# Mutating a minibinder against Acb1

The target is the viral anti-CBASS protein Acb1.

Target sequence: MKINLDPIVTEPKGYVSVDLAFHQCERIRDILIEQGVTPIDDGKFHSTIAYDKDLGHVTLEQEIDPTTVYEGEVVAIELMGPIKDGKQSALAFVMRSDQLKEEHQRWLAAGYDHGWDDYVAHMSVAYDIDVEEGERMKDILKPFIGETFYFDNLSAAPVK

Starting binder: MSERVKELIDEFYRLSREFARLMTKSSSYDNMSEEAREVAQRMADVYNELVDLGAKELIIGSDRVLLRELLKKIGGKRTLREEQ

In silico complex, binder last:
Amino acid sequence: MKINLDPIVTEPKGYVSVDLAFHQCERIRDILIEQGVTPIDDGKFHSTIAYDKDLGHVTLEQEIDPTTVYEGEVVAIELMGPIKDGKQSALAFVMRSDQLKEEHQRWLAAGYDHGWDDYVAHMSVAYDIDVEEGERMKDILKPFIGETFYFDNLSAAPVK
Amino acid sequence: MSERVKELIDEFYRLSREFARLMTKSSSYDNMSEEAREVAQRMADVYNELVDLGAKELIIGSDRVLLRELLKKIGGKRTLREEQ
Repeated sequence: MKINLDPIVTEPKGYVSVDLAFHQCERIRDILIEQGVTPIDDGKFHSTIAYDKDLGHVTLEQEIDPTTVYEGEVVAIELMGPIKDGKQSALAFVMRSDQLKEEHQRWLAAGYDHGWDDYVAHMSVAYDIDVEEGERMKDILKPFIGETFYFDNLSAAPVK
Repeated sequence: MSERVKELIDEFYRLSREFARLMTKSSSYDNMSEEAREVAQRMADVYNELVDLGAKELIIGSDRVLLRELLKKIGGKRTLREEQ
């Protein structure tokens, strides 16, 4: 290797995501607030495409077109992650999407390694929710099943 | 940015929030109220004026695609203009 990338100036961008359409964020946010549930990120929701906290010498030459629109069909609402003190780590939409899966695979081919065997497209909307409240919210959000979510603004950022 | 463009962007997202509020009651794009359909058509008018003013890139692309698909479902004659 002759010319080193300048890693001191640029941190590896191990967190790749897409953002949900504003209108759909507002719908979900309004429902959560009406039910007394705090939406994550003030109701600016996203879906993770790729995550690699140990990203080393991955080139940042991966093409990013922030205007590409990805579709995800909602197939379930799930409570995810460990339970601590009666609270579930996350309430999330689970989606089926060839487009999101293909984008995920593009980043894996670029050297991202998240350690998972299978990619499951999902979008968290609340953190640390009481399990009983979370089960109630699954019922309230059930009408979204079968709806198409639209994402854009593909971006890569450092892992915190 | 012109004052007209700023007004149209603000109006688009005001309509988008109103549409979201109306859709909370409906729970399905296939069963939109007449009021929700009217708001979606007004959003298309605002977006098309932004296109005519060369400012369409100030609207989030996923919201544009969503609006285009919604207009197909309601069967109205309004469509979104092609990118210029």

All structures and binding effects described here are predictions, not measurements.

## Thr24→Asn

Thr24→Asn, in the binder's first helix, is predicted to stabilize the complex greatly. Threonine rests against target Ile31. Asparagine keeps that contact and also reaches target Arg27, hydrogen bonding to both its backbone and side chain. These bonds probably explain the gain, which comes even as binder Arg17 loses its salt bridge to target Glu26. This variant becomes the reference, the design that further mutations build on.

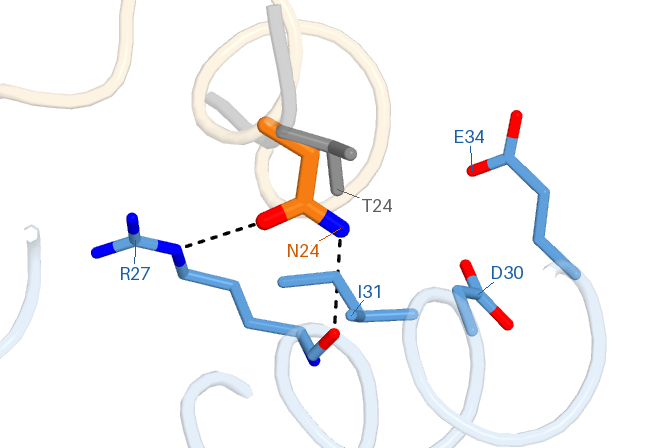
Thr24→Asn, with the old side chain gray, the new one orange, and target Arg27, Asp30, Ile31 and Glu34 blue. Only one of the repeated predictions is pictured each time, with dashes for its possible hydrogen bonds; some don't hold up in repeat predictions, and the text doesn't count them.

## Tyr29→Ala

In a binder loop, Tyr29→Ala is predicted to destabilize the complex severely. The reference's tyrosine lies against target His23, Arg27 and Glu147 and hydrogen bonds to the first two. Alanine, with neither ring nor hydroxyl, only grazes Glu147. Tyrosine stays.

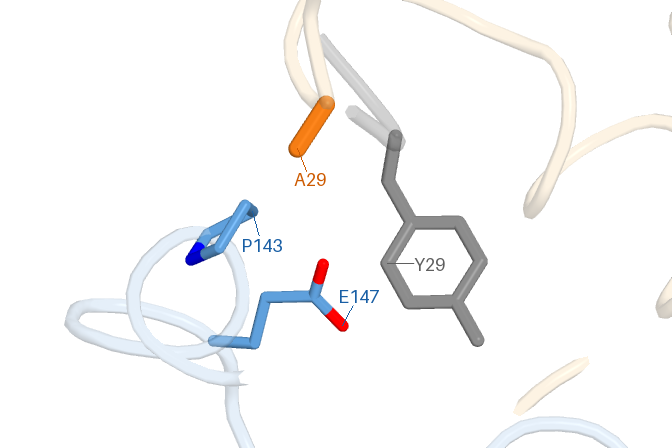
Tyr29→Ala near target Pro143 and Glu147, with the old binder overlaid on the new pose.

## Tyr29→Phe and Glu69→Gln

Pairing Tyr29→Phe with Glu69→Gln in the third helix brings a large predicted destabilization. Phenylalanine lacks the hydroxyl that tyrosine offers for hydrogen bonding, while glutamine removes a charge at the fringe of target Tyr150. The variant has no reliable bound structure, so neither mutation can be singled out, and both are dropped.

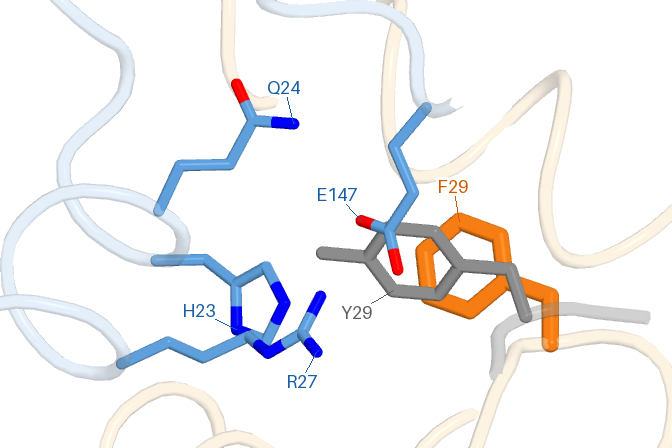
Tyr29→Phe with target His23, Gln24, Arg27 and Glu147.

## Ser62→Arg

Near the start of the third helix, Ser62→Arg is predicted to destabilize the complex sharply. Serine nestles among target Ala21, Tyr150, Phe151 and Asp152, hydrogen bonding to the aspartate. Arginine forms a salt bridge there and bonds to the backbone of target Asp19 and Leu20.

However, neighboring binder Asp63 loses its contact with target Ala21 and its bond to the His23 backbone. The bulky side chain may disturb a close fit worth more than its new contacts. The reference keeps serine.

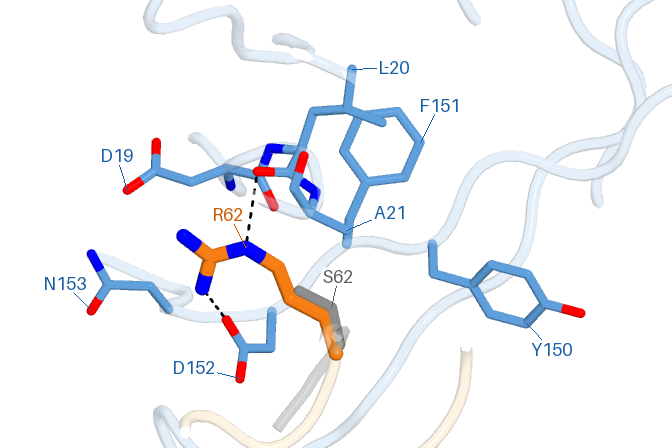
Ser62→Arg among target Asp19, Leu20, Ala21, Tyr150, Phe151 and Asp152.

## Gly61→His and Asp63→Leu

Together, Gly61→His and Asp63→Leu in the same helix are predicted to be strongly destabilizing, and neither is kept. In the reference, the Gly61 backbone bonds to target Asp152, and Asp63 bonds to the backbone of target Phe22 and His23. Leucine's side chain cannot accept hydrogen bonds, a plausible cause, but the variant's placement is uncertain and histidine may contribute.

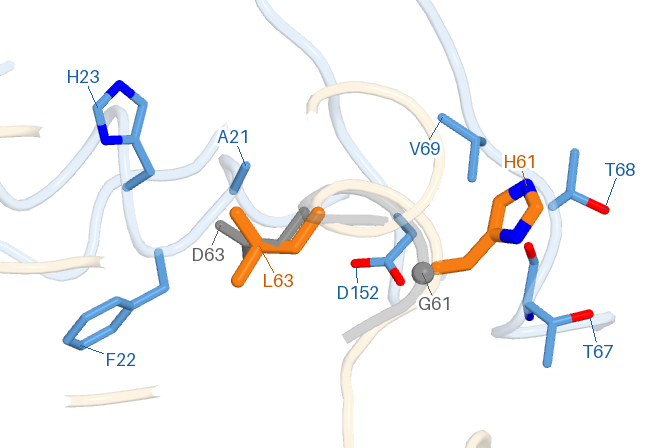
Gly61→His and Asp63→Leu overlaid on the earlier pose, near target Ala21, Phe22, His23, Thr67 and Asp152.

## Ala20→Glu and Ser27→Tyr

A steep loss of predicted stability follows Ala20→Glu in the first helix and Ser27→Tyr in the loop after it. Binder Ala20 sits against target Glu26 and Arg27, where glutamate could be crowded or repelled by Glu26. Binder Ser27 only skims the target. With no dependable pose, the cause stays unresolved, and the reference stands.

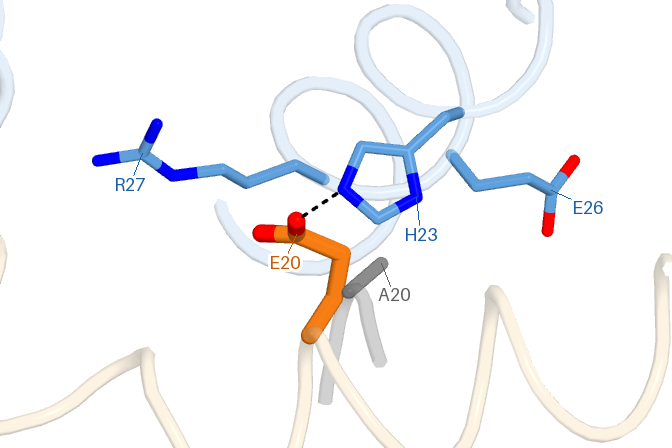
Ala20→Glu beside target His23, Glu26 and Arg27.

## Ser27→Arg and Glu69→Met

The variant carrying Ser27→Arg and Glu69→Met is predicted to destabilize the complex heavily and is set aside. Both positions remain peripheral, with the new arginine brushing target Pro143 and methionine brushing Tyr150. Binder Tyr29 stops packing against target Arg27, which may matter, but the mutated residues' own contacts explain little.

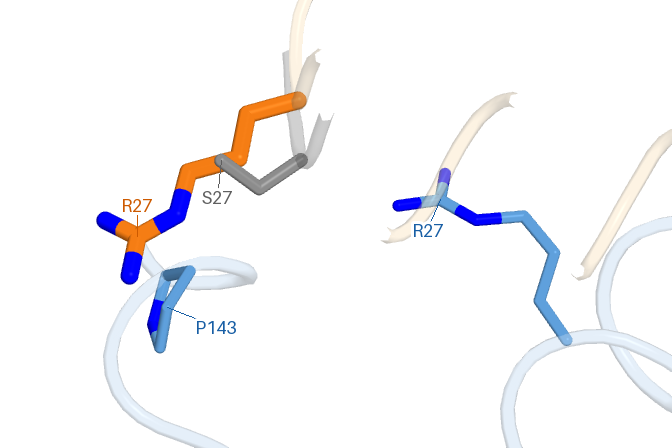
Binder Ser27→Arg near target Arg27 and Pro143.

## Tyr29→Glu

With Tyr29→Glu, the prediction is a much less stable complex. The loop loses tyrosine's packing and hydrogen bonds and places a negative charge near target Glu147. Repulsion may add to the cost, though the alanine result suggests that losing tyrosine is damaging enough. The reference is unchanged.

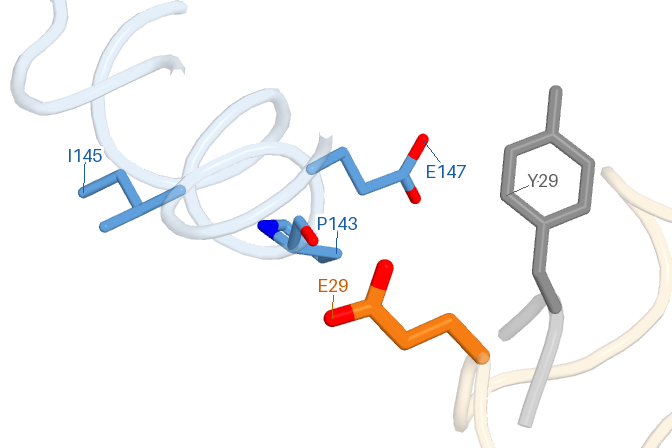
Tyr29→Glu near target Pro143, Ile145 and Glu147, with the old binder overlaid on the new pose.

## Ser62→Tyr

Ser62→Tyr is predicted to destabilize the complex greatly and is discarded. No trustworthy pose emerges, but two chemically different large residues have now fared poorly here. Space beside target Ala21 and Asp152 is probably limited.

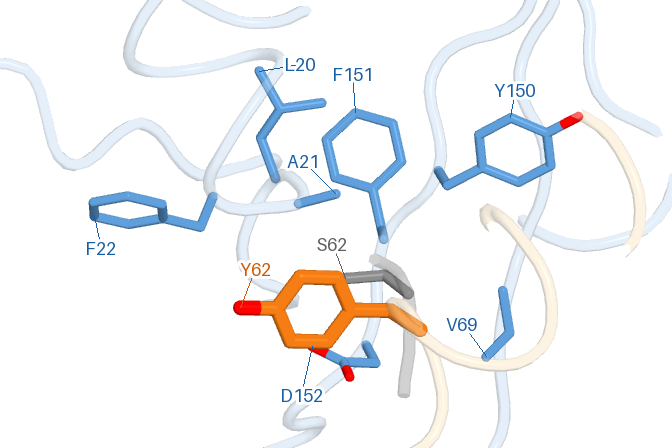
Ser62→Tyr among target Ala21, Tyr150, Phe151 and Asp152.

## Leu66→Met

In the third helix, Leu66→Met causes a large predicted destabilization. Both side chains touch target His23, Gln24 and Tyr150, although binder Tyr29 loses its packing against His23. Branched leucine may fit better than flexible methionine, but the contacts hardly account for so large an effect. Leucine is retained.

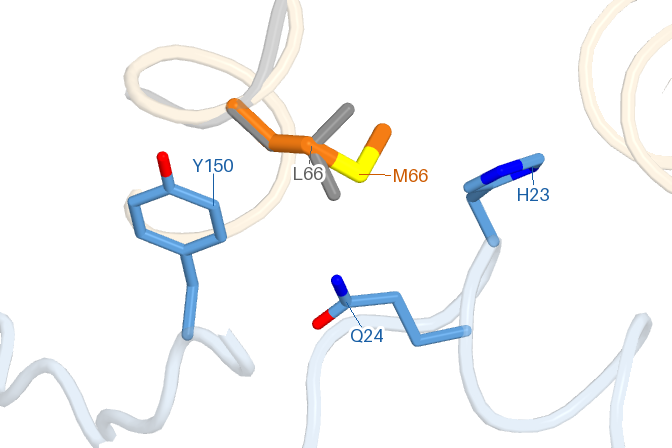
Leu66→Met with target His23, Gln24 and Tyr150.

## Ala20→Glu and Tyr29→Ile

Combining Ala20→Glu with Tyr29→Ile is predicted to destabilize the complex severely, so neither carries forward. The binder cannot be placed with confidence. Either change could be responsible: glutamate brings a like charge toward target Glu26, and isoleucine cannot reproduce tyrosine's bonds to target His23 and Arg27.

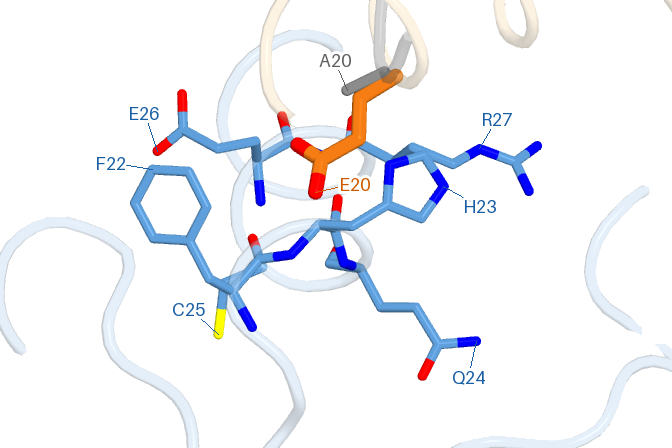
Ala20→Glu overlaid on the earlier pose, near target His23, Glu26 and Arg27.

## Phe19→Trp and Glu69→Leu

Phe19→Trp in the first helix, together with Glu69→Leu, is predicted to destabilize the complex. Tryptophan leans on target His23 as phenylalanine does, and leucine makes fuller contact with target Tyr150 than glutamate. Binder Tyr29, however, no longer packs against His23, which may offset any benefit. The pair is not adopted.

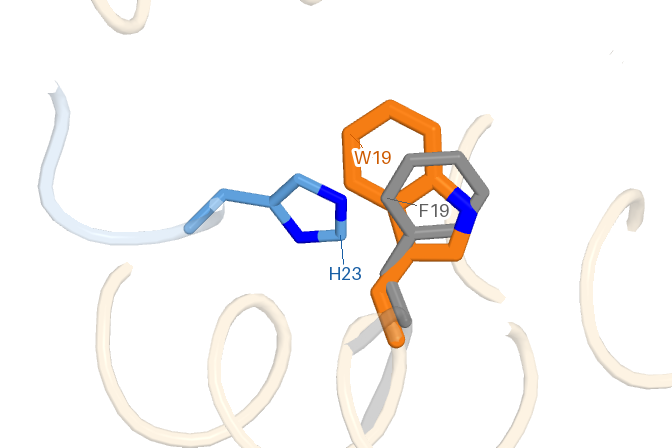
Phe19→Trp beside target His23.

## Leu58→Ala and Gly61→Ser

Leu58→Ala in a loop, together with Gly61→Ser in the third helix, is predicted to stabilize the complex. Position 58 has no lasting target contact before or after. Serine preserves glycine's backbone bond to target Asp152 and adds packing against Thr67 and Asp152. That extra contact is a plausible explanation, though neither mutation is tested alone. This variant, which retains Asn24, becomes the reference.

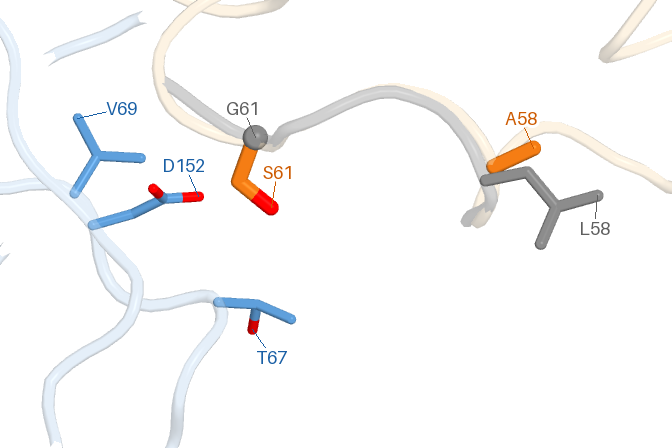
Leu58→Ala and Gly61→Ser with target Thr67, Val69 and Asp152.

## Ile60→Ala and Glu83→Asp

The loop mutations Ile60→Ala and Glu83→Asp leave predicted stability about the same. Isoleucine only grazes target Phe22 and Asp152, alanine grazes just Asp152, and position 83 has no persistent contact. Binder Ser61 gains a bond to the target Thr67 backbone without evident net benefit, so the reference stays.

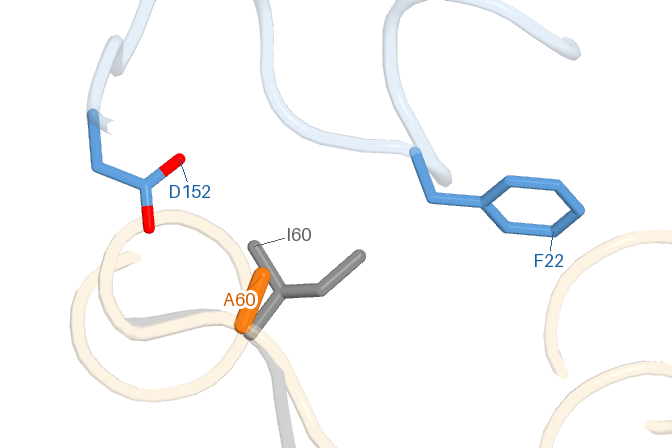
Ile60→Ala near target Phe22 and Asp152.

## Ile60→Ala and Ser62→Ala

Essentially no change in stability is predicted for Ile60→Ala with Ser62→Ala. Ala62 loses serine's side-chain bond to target Asp152 but keeps the backbone bond and the same packing partners. Binder Ser61 again bonds to the target Thr67 backbone, while losing its packing on Asp152. Small size seems to matter more than the hydroxyl at position 62, although the two mutations could compensate for each other. Neither is kept.

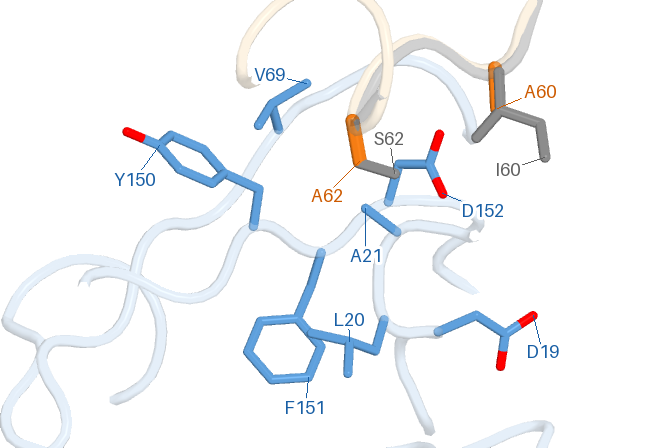
Ile60→Ala and Ser62→Ala with target Ala21, Tyr150, Phe151 and Asp152.

## What Acb1 wants from a binder

The best design combines Thr24→Asn, Leu58→Ala and Gly61→Ser, and is predicted to form a far more stable complex than the starting binder.

Final sequence: MSERVKELIDEFYRLSREFARLMNKSSSYDNMSEEAREVAQRMADVYNELVDLGAKEAIISSDRVLLRELLKKIGGKRTLREEQ

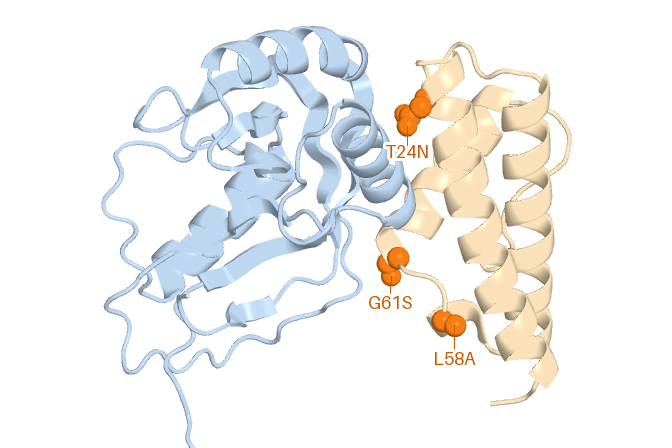
The final complex, with the target pale blue, the binder pale orange, and the side chains of Asn24, Ala58 and Ser61 as orange spheres.

The predictions favor hydrogen bonding backed by close packing around target His23 and Arg27, supplied by asparagine at binder position 24 and tyrosine at 29. Along the binder's first helix, Tyr13, Ser16 and Arg17 cover target Phe22, while small Ala20 fits beside target Glu26.

In the third helix, they favor small residues against target Asp152: serine at 61, tested alongside Ala58, and serine or possibly alanine at 62. Binder Asp63 provides an acceptor for the target backbone, and branched, hydrophobic Val65 and Leu66 cover target Tyr150.

They disfavor replacing binder Tyr29, adding bulk at 62, or using methionine at 66. Glutamate at 20 and leucine at 63 are also suspect, though seen only in double mutants. Extra contacts, even a salt bridge, need not improve predicted binding when neighboring residues lose theirs.